# Mutating a nanobody against a bacterial CYTH domain-containing protein

The target is a bacterial CYTH domain-containing protein.

Target sequence: MRIAGERVRRLRWVHTDRYVVAIEVEAVIPAEDPSEPCFEPEAVQLLREVEEHARLGDLNWLKRHGKVYEAVEAS

Starting nanobody, numbered sequentially along the chain: EVQLVESGGGLVQPGGSLTLSCAASGSISSNSDVAWYRQAPGKKRELVAGILSTGLPFYMDSVKGRFTISRDNAKNSVYLQMNSLRAEDTAVYYCAADPGVGDYDFADYWGQGTLVTVSS

Backbone model:
């Protein structure tokens, strides 16, 4: 069952010590409470998969799902 | 409620420099990832640079070495130092924050933007 509300594309960052992955995911602005956007289980699972692949350094997989940036030591 | 205010844009010659500022109010200051985006007319918005809540910066390839992002948590502000500006850097620059708190924190808190024009 899908949550009732407006479907929007939001940019989320998943990061490790080495990589930032910017990925668009579907979020829902619930009709009952528009101030509290949420994710359906499919989006949550995708974000977890991105985190796992980022920890493994699997750049080919990551690039298929989002834009990958390498974190730079702060000066 | 979060408010972001960009400033520092303007007209500059190629090779010139500008410093953009992003001042945040509300609860998203020190624990937020903050990024600068830009959008030129007729083009997709692109992520230019960001700084993680840990203080680690990241940059798109075309601005590495020219742009430097920094954060001043005491002033609740993020800065983008832009050097060696080129015509392709012409765009409206937006700062955005992802507070990382709960399911409600998205990078959709945007300011009005600040225009940067690089022209000879």

All structures and changes in binding here come from computation, and none from experiment.

## Mutant 1

Mutating the nanobody's CDR3, F to Y at position 106 and A to D at position 107, leaves predicted affinity about the same. The model cannot place either version reliably on the target, so there are no contacts to compare. The starting design remains the reference, the best design so far, on which the next mutant is built.

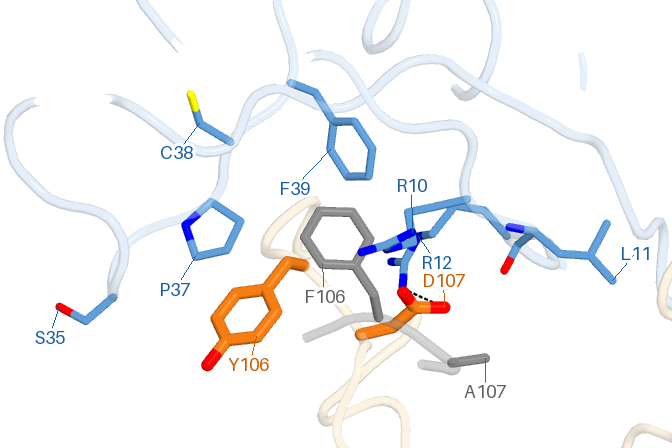
F to Y at 106 and A to D at 107 near target R10, R12, P37 and F39, with old side chains gray, new ones orange and target residues blue. Throughout, dashed lines are the polar contacts of just the one model drawn; only those that persist from model to model count as bonds in the text.

## Mutant 2

With L to K at position 56 and P to V at position 57, in CDR2, the nanobody is predicted to bind far better. A credible pose now emerges. K56 forms a salt bridge with target D17, hydrogen-bonds to its backbone, and lies against target A71, V72 and E73. V57 makes a backbone-to-backbone hydrogen bond with target V72 and touches target A74.

Lysine plausibly suits this acidic patch, and valine supplies the backbone NH that proline lacks, but their contributions cannot be separated. This mutant becomes the reference.

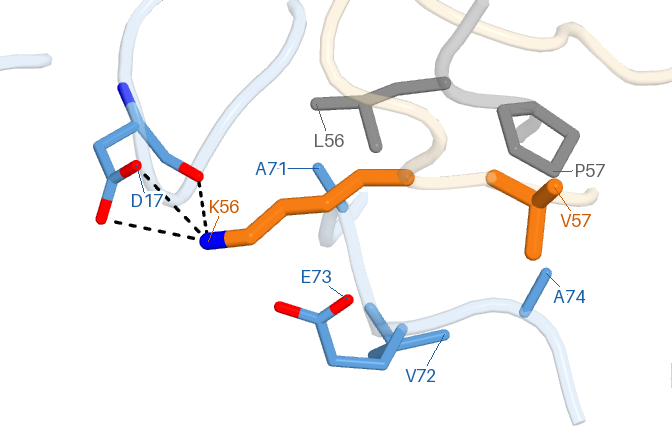
L to K at 56 and P to V at 57, with target D17 and A71 through A74.

## Mutant 3

D to L at position 98 and Y to M at position 104 make little difference to predicted binding. L98 reaches target W13, whereas D98 has no stable partner. M104 preserves the tyrosine's backbone hydrogen bond to target R12 and its contact with target L47. The added hydrophobic contact brings no evident gain, and neither mutation is kept.

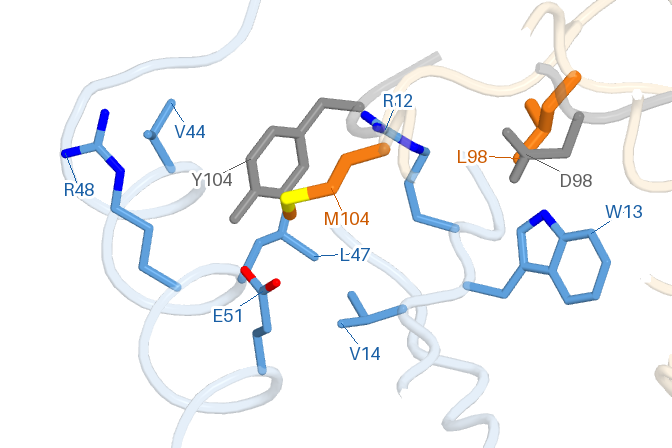
D to L at 98 and Y to M at 104, with target R12, W13 and L47.

## Mutant 4

K to H at position 56 and D to E at position 108 leave the nanobody about as likely to bind, by the model. H56 still rests against target A71, V72 and E73 but loses the bonds to target D17. Position 108 stays out of steady contact, while binder Y37 gains a hydrogen bond to target W13. The salt bridge therefore seems dispensable in this setting. The reference stands.

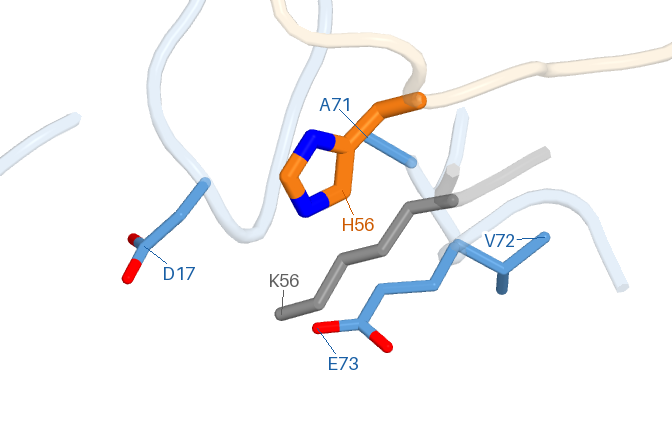
K to H at 56 beside target D17, A71, V72 and E73.

## Mutant 5

Predicted affinity holds level after L to K at position 52 and D to W at position 105. Where L52 leans on target H15, K52 hydrogen-bonds to it and to the target T16 backbone, and touches target A71. W105 loses the backbone hydrogen bond to target R12. Binder Y37 and A96 meet target W13 as binder F58 leaves it. Gains and losses may cancel, and the reference is unchanged.

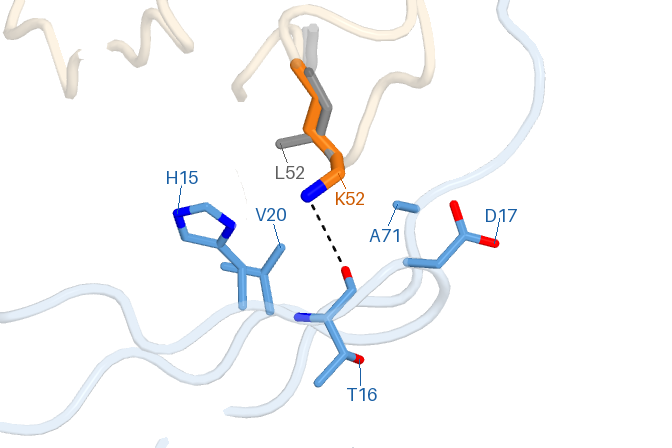
L to K at 52 beside target H15, T16 and A71.

## Mutant 6

The mutant with V to I at position 101 and Y to F at position 104 is predicted to bind about as well as the reference. Unlike V101, I101 settles against target V14 and L47. F104 trades the tyrosine's contacts with target R12 and L47 for target V44. CDR3 appears to redistribute its contacts without benefit, and both mutations are set aside.

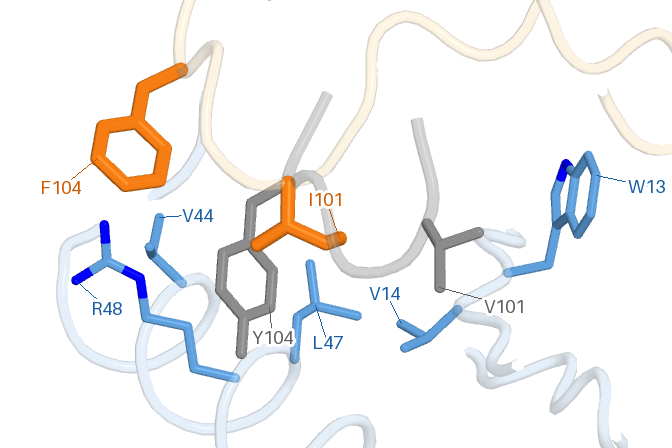
V to I at 101 and Y to F at 104 near target V14, V44 and L47, with the old binder overlaid on the new pose.

## Mutant 7

With F to R at position 58 and Y to W at position 104, predicted affinity decreases sharply. In the reference, F58 sits among target W13, V20 and Y69, and Y104 contacts target R12 and L47. The mutant has no dependable pose at all.

Position 104 has accepted methionine and phenylalanine, so a charge in the hydrophobic site of F58 is the likelier cause, although tryptophan's bulk may contribute. The reference stays.

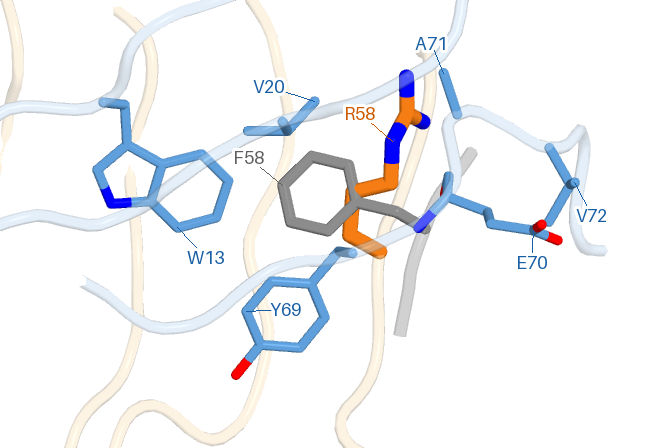
F to R at 58 among target W13, V20 and Y69.

## Mutant 8

D to T at position 103 and Y to S at position 104 produce no clear change in predicted binding. Both positions lose their backbone hydrogen bonds to target R12, which T103 only grazes, and S104 also gives up target L47. This stretch of CDR3 seems to contribute little at this stage. Neither mutation carries forward.

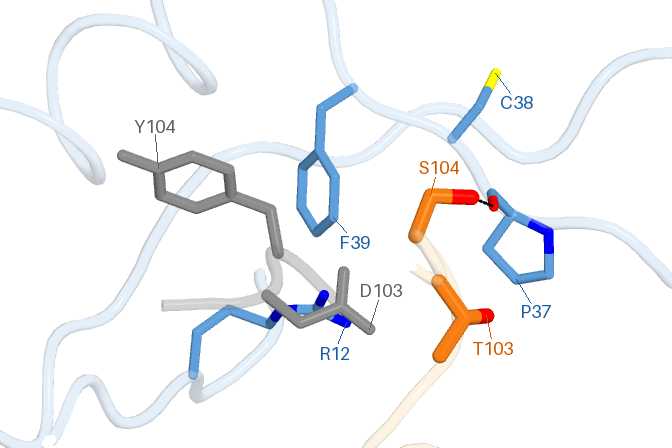
D to T at 103 and Y to S at 104 near target R12, P37 and F39, with the old binder overlaid on the new pose.

## Mutant 9

A to L at position 35 and V to Y at position 101 make the nanobody more likely to bind, by the model. L35, in CDR1, touches target W13 as alanine does, and position 101 still has no stable partner. Elsewhere, binder D33 gains a hydrogen bond to target W13 and binder Y104 to target E51, while binder F58 loses W13.

The larger leucine may fit the indole ring more snugly, though it is not tested alone. This mutant is the new reference.

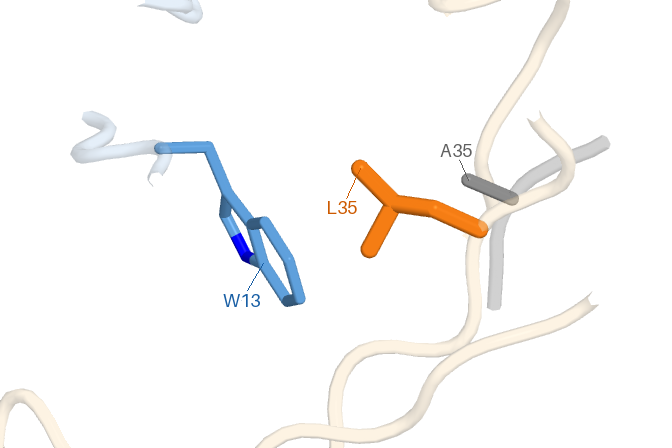
A to L at 35 next to target W13.

## Mutant 10

After D to H at position 33 and F to E at position 106, predicted affinity increases. D33 hydrogen-bonds to target W13 and H15, whereas H33 keeps a bond to H15 and lies against W13. E106 abandons the phenylalanine's contacts with target R10, A27, P37 and F39, and only brushes target R12.

In the framework, binder K44 gains a salt bridge with target E24 and binder L47 meets target A22. Binder L52 shifts from target H15 and V20 to W13. A better seat around W13 may outweigh the lost CDR3 contacts, but either mutation could be responsible. Both enter the reference.

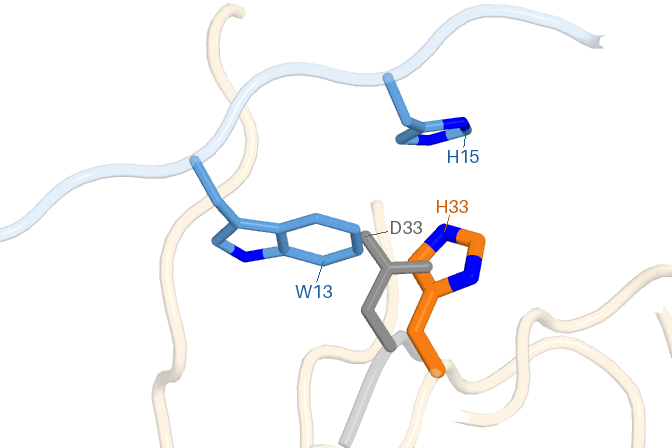
D to H at 33 next to target W13 and H15.

## Mutant 11

G to D at position 55 and E to D at position 106 leave predicted affinity essentially unchanged. Position 55 skims target A74 either way. D106 forms a salt bridge with target R12, which may earn little because both charges must shed water to pair. The reference is retained.

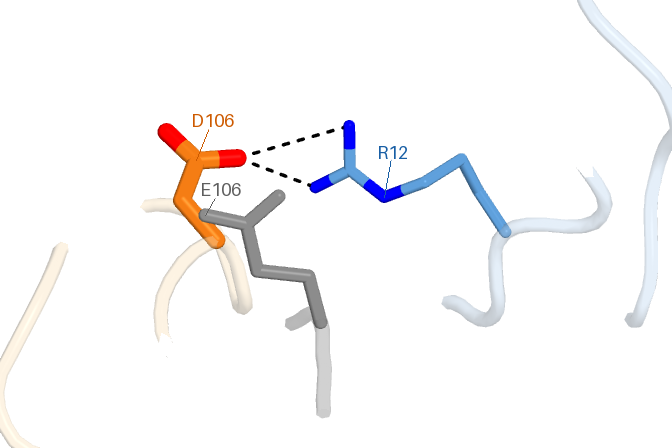
E to D at 106 near target R12, with the old binder overlaid on the new pose.

## Mutant 12

Carrying L to Y at position 52 and E to L at position 106, the nanobody is predicted to bind worse. Y52 gives up the leucine's contact with target W13, instead touching target V20 and A71 and hydrogen-bonding to the target T16 backbone. L106 reaches target P37, C38 and F39. These new contacts may not repay the loss at W13, although the two mutations cannot be told apart. Both are dropped.

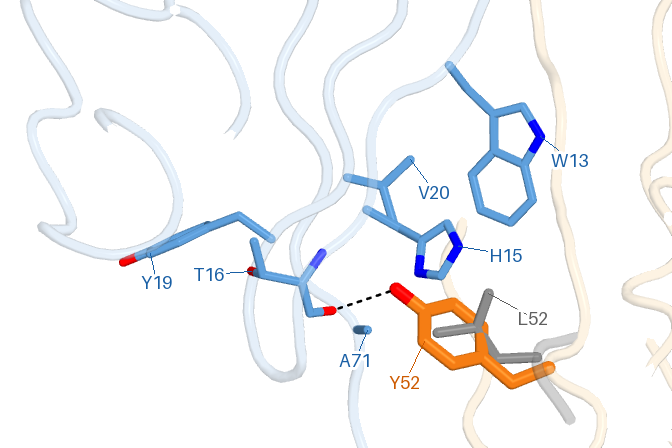
L to Y at 52 among target W13, T16, V20 and A71.

## Mutant 13

K to L at position 56 and V to I at position 57 make the nanobody far less likely to bind, by the model. L56 loses the bonds to target D17 and the contact with target V72. I57 keeps the backbone bond to V72 and now packs against it too. Binder G55 gains a backbone bond to target A74, while binder L47 leaves target A22.

Losing D17 is an incomplete explanation, since histidine loses it harmlessly in mutant 4. A nonpolar side chain may sit poorly between acidic target D17 and E73, and isoleucine may add to the cost. The reference stands.

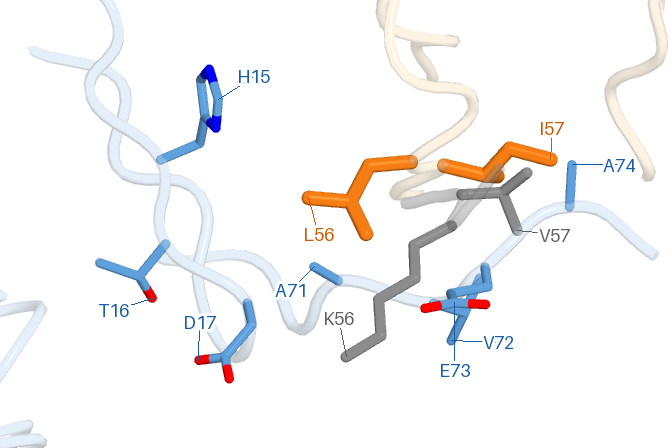
K to L at 56 and V to I at 57, with target D17 and A71 through A74.

## Mutant 14

With K to R at position 56 and D to N at position 105, predicted binding is much the same. R56 hydrogen-bonds to the backbones of target D17 and A71, and the salt bridge moves from D17 to target E73. Position 105 remains at the fringe of target R12. Arginine looks like a fair substitute for lysine, but the reference is unchanged.

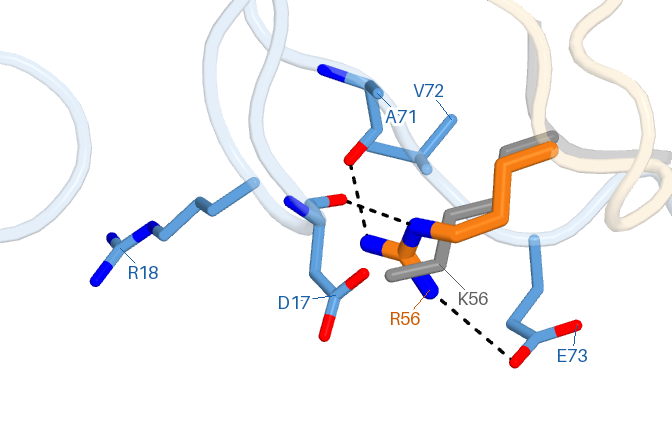
K to R at 56 with target D17, A71, V72 and E73.

## Mutant 15

The mutant with L to Y at position 35 and F to L at position 58 is predicted to bind far worse. Y35 leaves target W13 to pack and hydrogen-bond with target H15. Binder H33 loses both of these partners, and binder Y37 loses target L11. L58 retains the phenylalanine's contacts with target V20 and Y69.

This suggests that the bulky tyrosine displaces H33, though removing the aromatic ring at 58 may also matter. Neither mutation is kept.

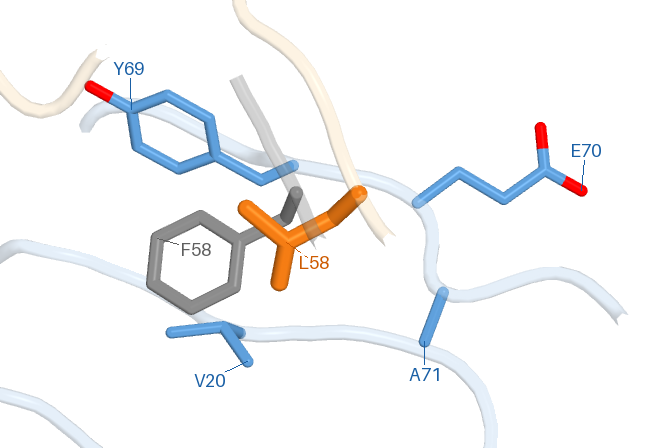
F to L at 58 beside target V20 and Y69.

## Mutant 16

Predicted affinity hardly moves with D to N at position 105 and E to Y at position 106. The original residues only graze target R12. N105 has no lasting contact, and Y106 just skims target R12 and F39. Both positions appear peripheral, and the reference stays.

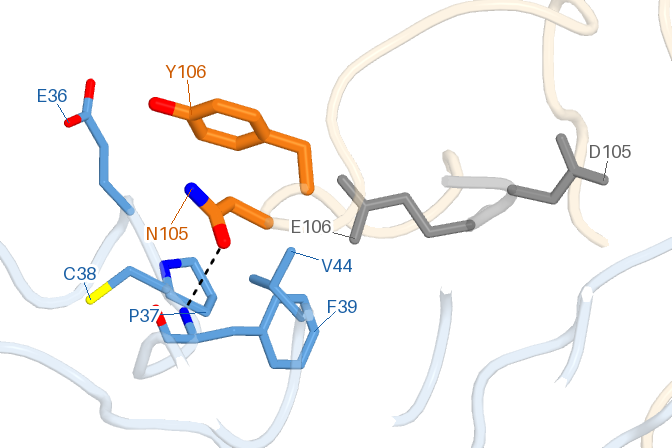
D to N at 105 and E to Y at 106 near target P37, C38 and F39, with the old binder overlaid on the new pose.

## Mutant 17

K to R at position 56 and E to Q at position 106 leave binding about equally likely, by the model. R56 hydrogen-bonds to the target D17 and A71 backbones and rests on target A71 and V72, without a salt bridge. Q106 makes no stable contact. Again, a polar residue at 56 seems to manage without an ion pair. The reference is retained.

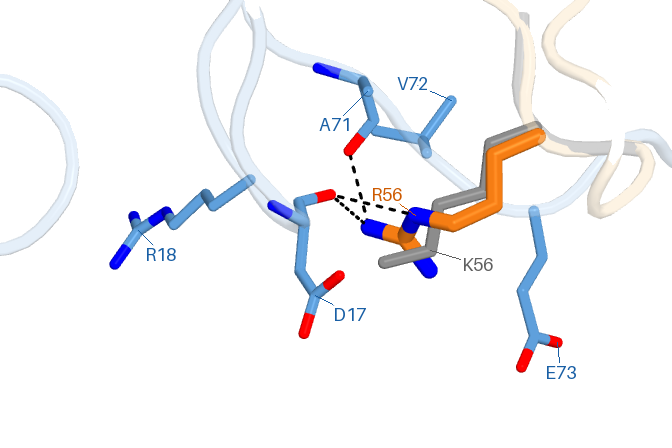
K to R at 56 near target D17, R18, A71 and V72.

## Mutant 18

With K to R at position 56 and D to G at position 105, predicted affinity decreases. R56 makes the same contacts as in mutant 17, while G105 gains backbone hydrogen bonds to target R12 and W13. Binder L47 loses target A22.

Arginine is tolerated in mutants 14 and 17, so suspicion falls on glycine, perhaps through added loop flexibility. The contacts alone do not explain the decline. Both mutations are discarded.

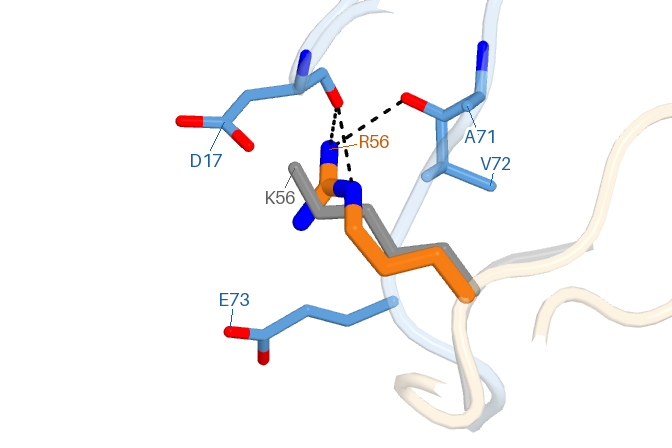
K to R at 56 alongside target D17, A71, V72 and E73.

## The final design and what the target favors

The best design is mutant 10, which carries H33, L35, K56, V57, Y101 and E106. It is predicted to bind far better than the starting nanobody, with moderate confidence in the modelled interface.

Final sequence: EVQLVESGGGLVQPGGSLTLSCAASGSISSNSHVLWYRQAPGKKRELVAGILSTGKVFYMDSVKGRFTISRDNAKNSVYLQMNSLRAEDTAVYYCAADPGYGDYDEADYWGQGTLVTVSS

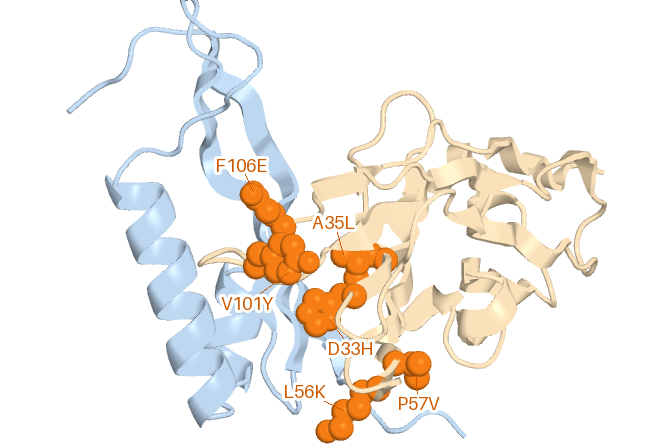
The final complex, with the target pale blue, the binder pale orange and side chains that differ from the start as orange spheres.

The predictions favor an interface carried mainly by CDR1 and CDR2, although mutations always come in pairs, so individual roles are inferred. Around target W13 and H15, they favor a ring that can pack and hydrogen-bond at binder position 33, as histidine does, and medium-sized aliphatic leucines at 35 and 52. Near target D17 and E73, they favor a polar, preferably basic residue at 56, followed by valine at 57, whose backbone pairs with target V72. Phenylalanine at 58 covers target V20 and Y69.

The framework adds support, with binder Y37 on target L11, binder K44 paired with target E24, and binder L47 and M60 against target Y69. In CDR3, D98 contacts target W13 and Y104 rests on the target helix at V44, L47 and R48, but this loop accepts many substitutions, and extra contacts there bring no reliable predicted gain.

The predictions argue against tyrosine at 35 or 52, leucine at 56 together with isoleucine at 57, replacement of F58, and probably glycine at 105.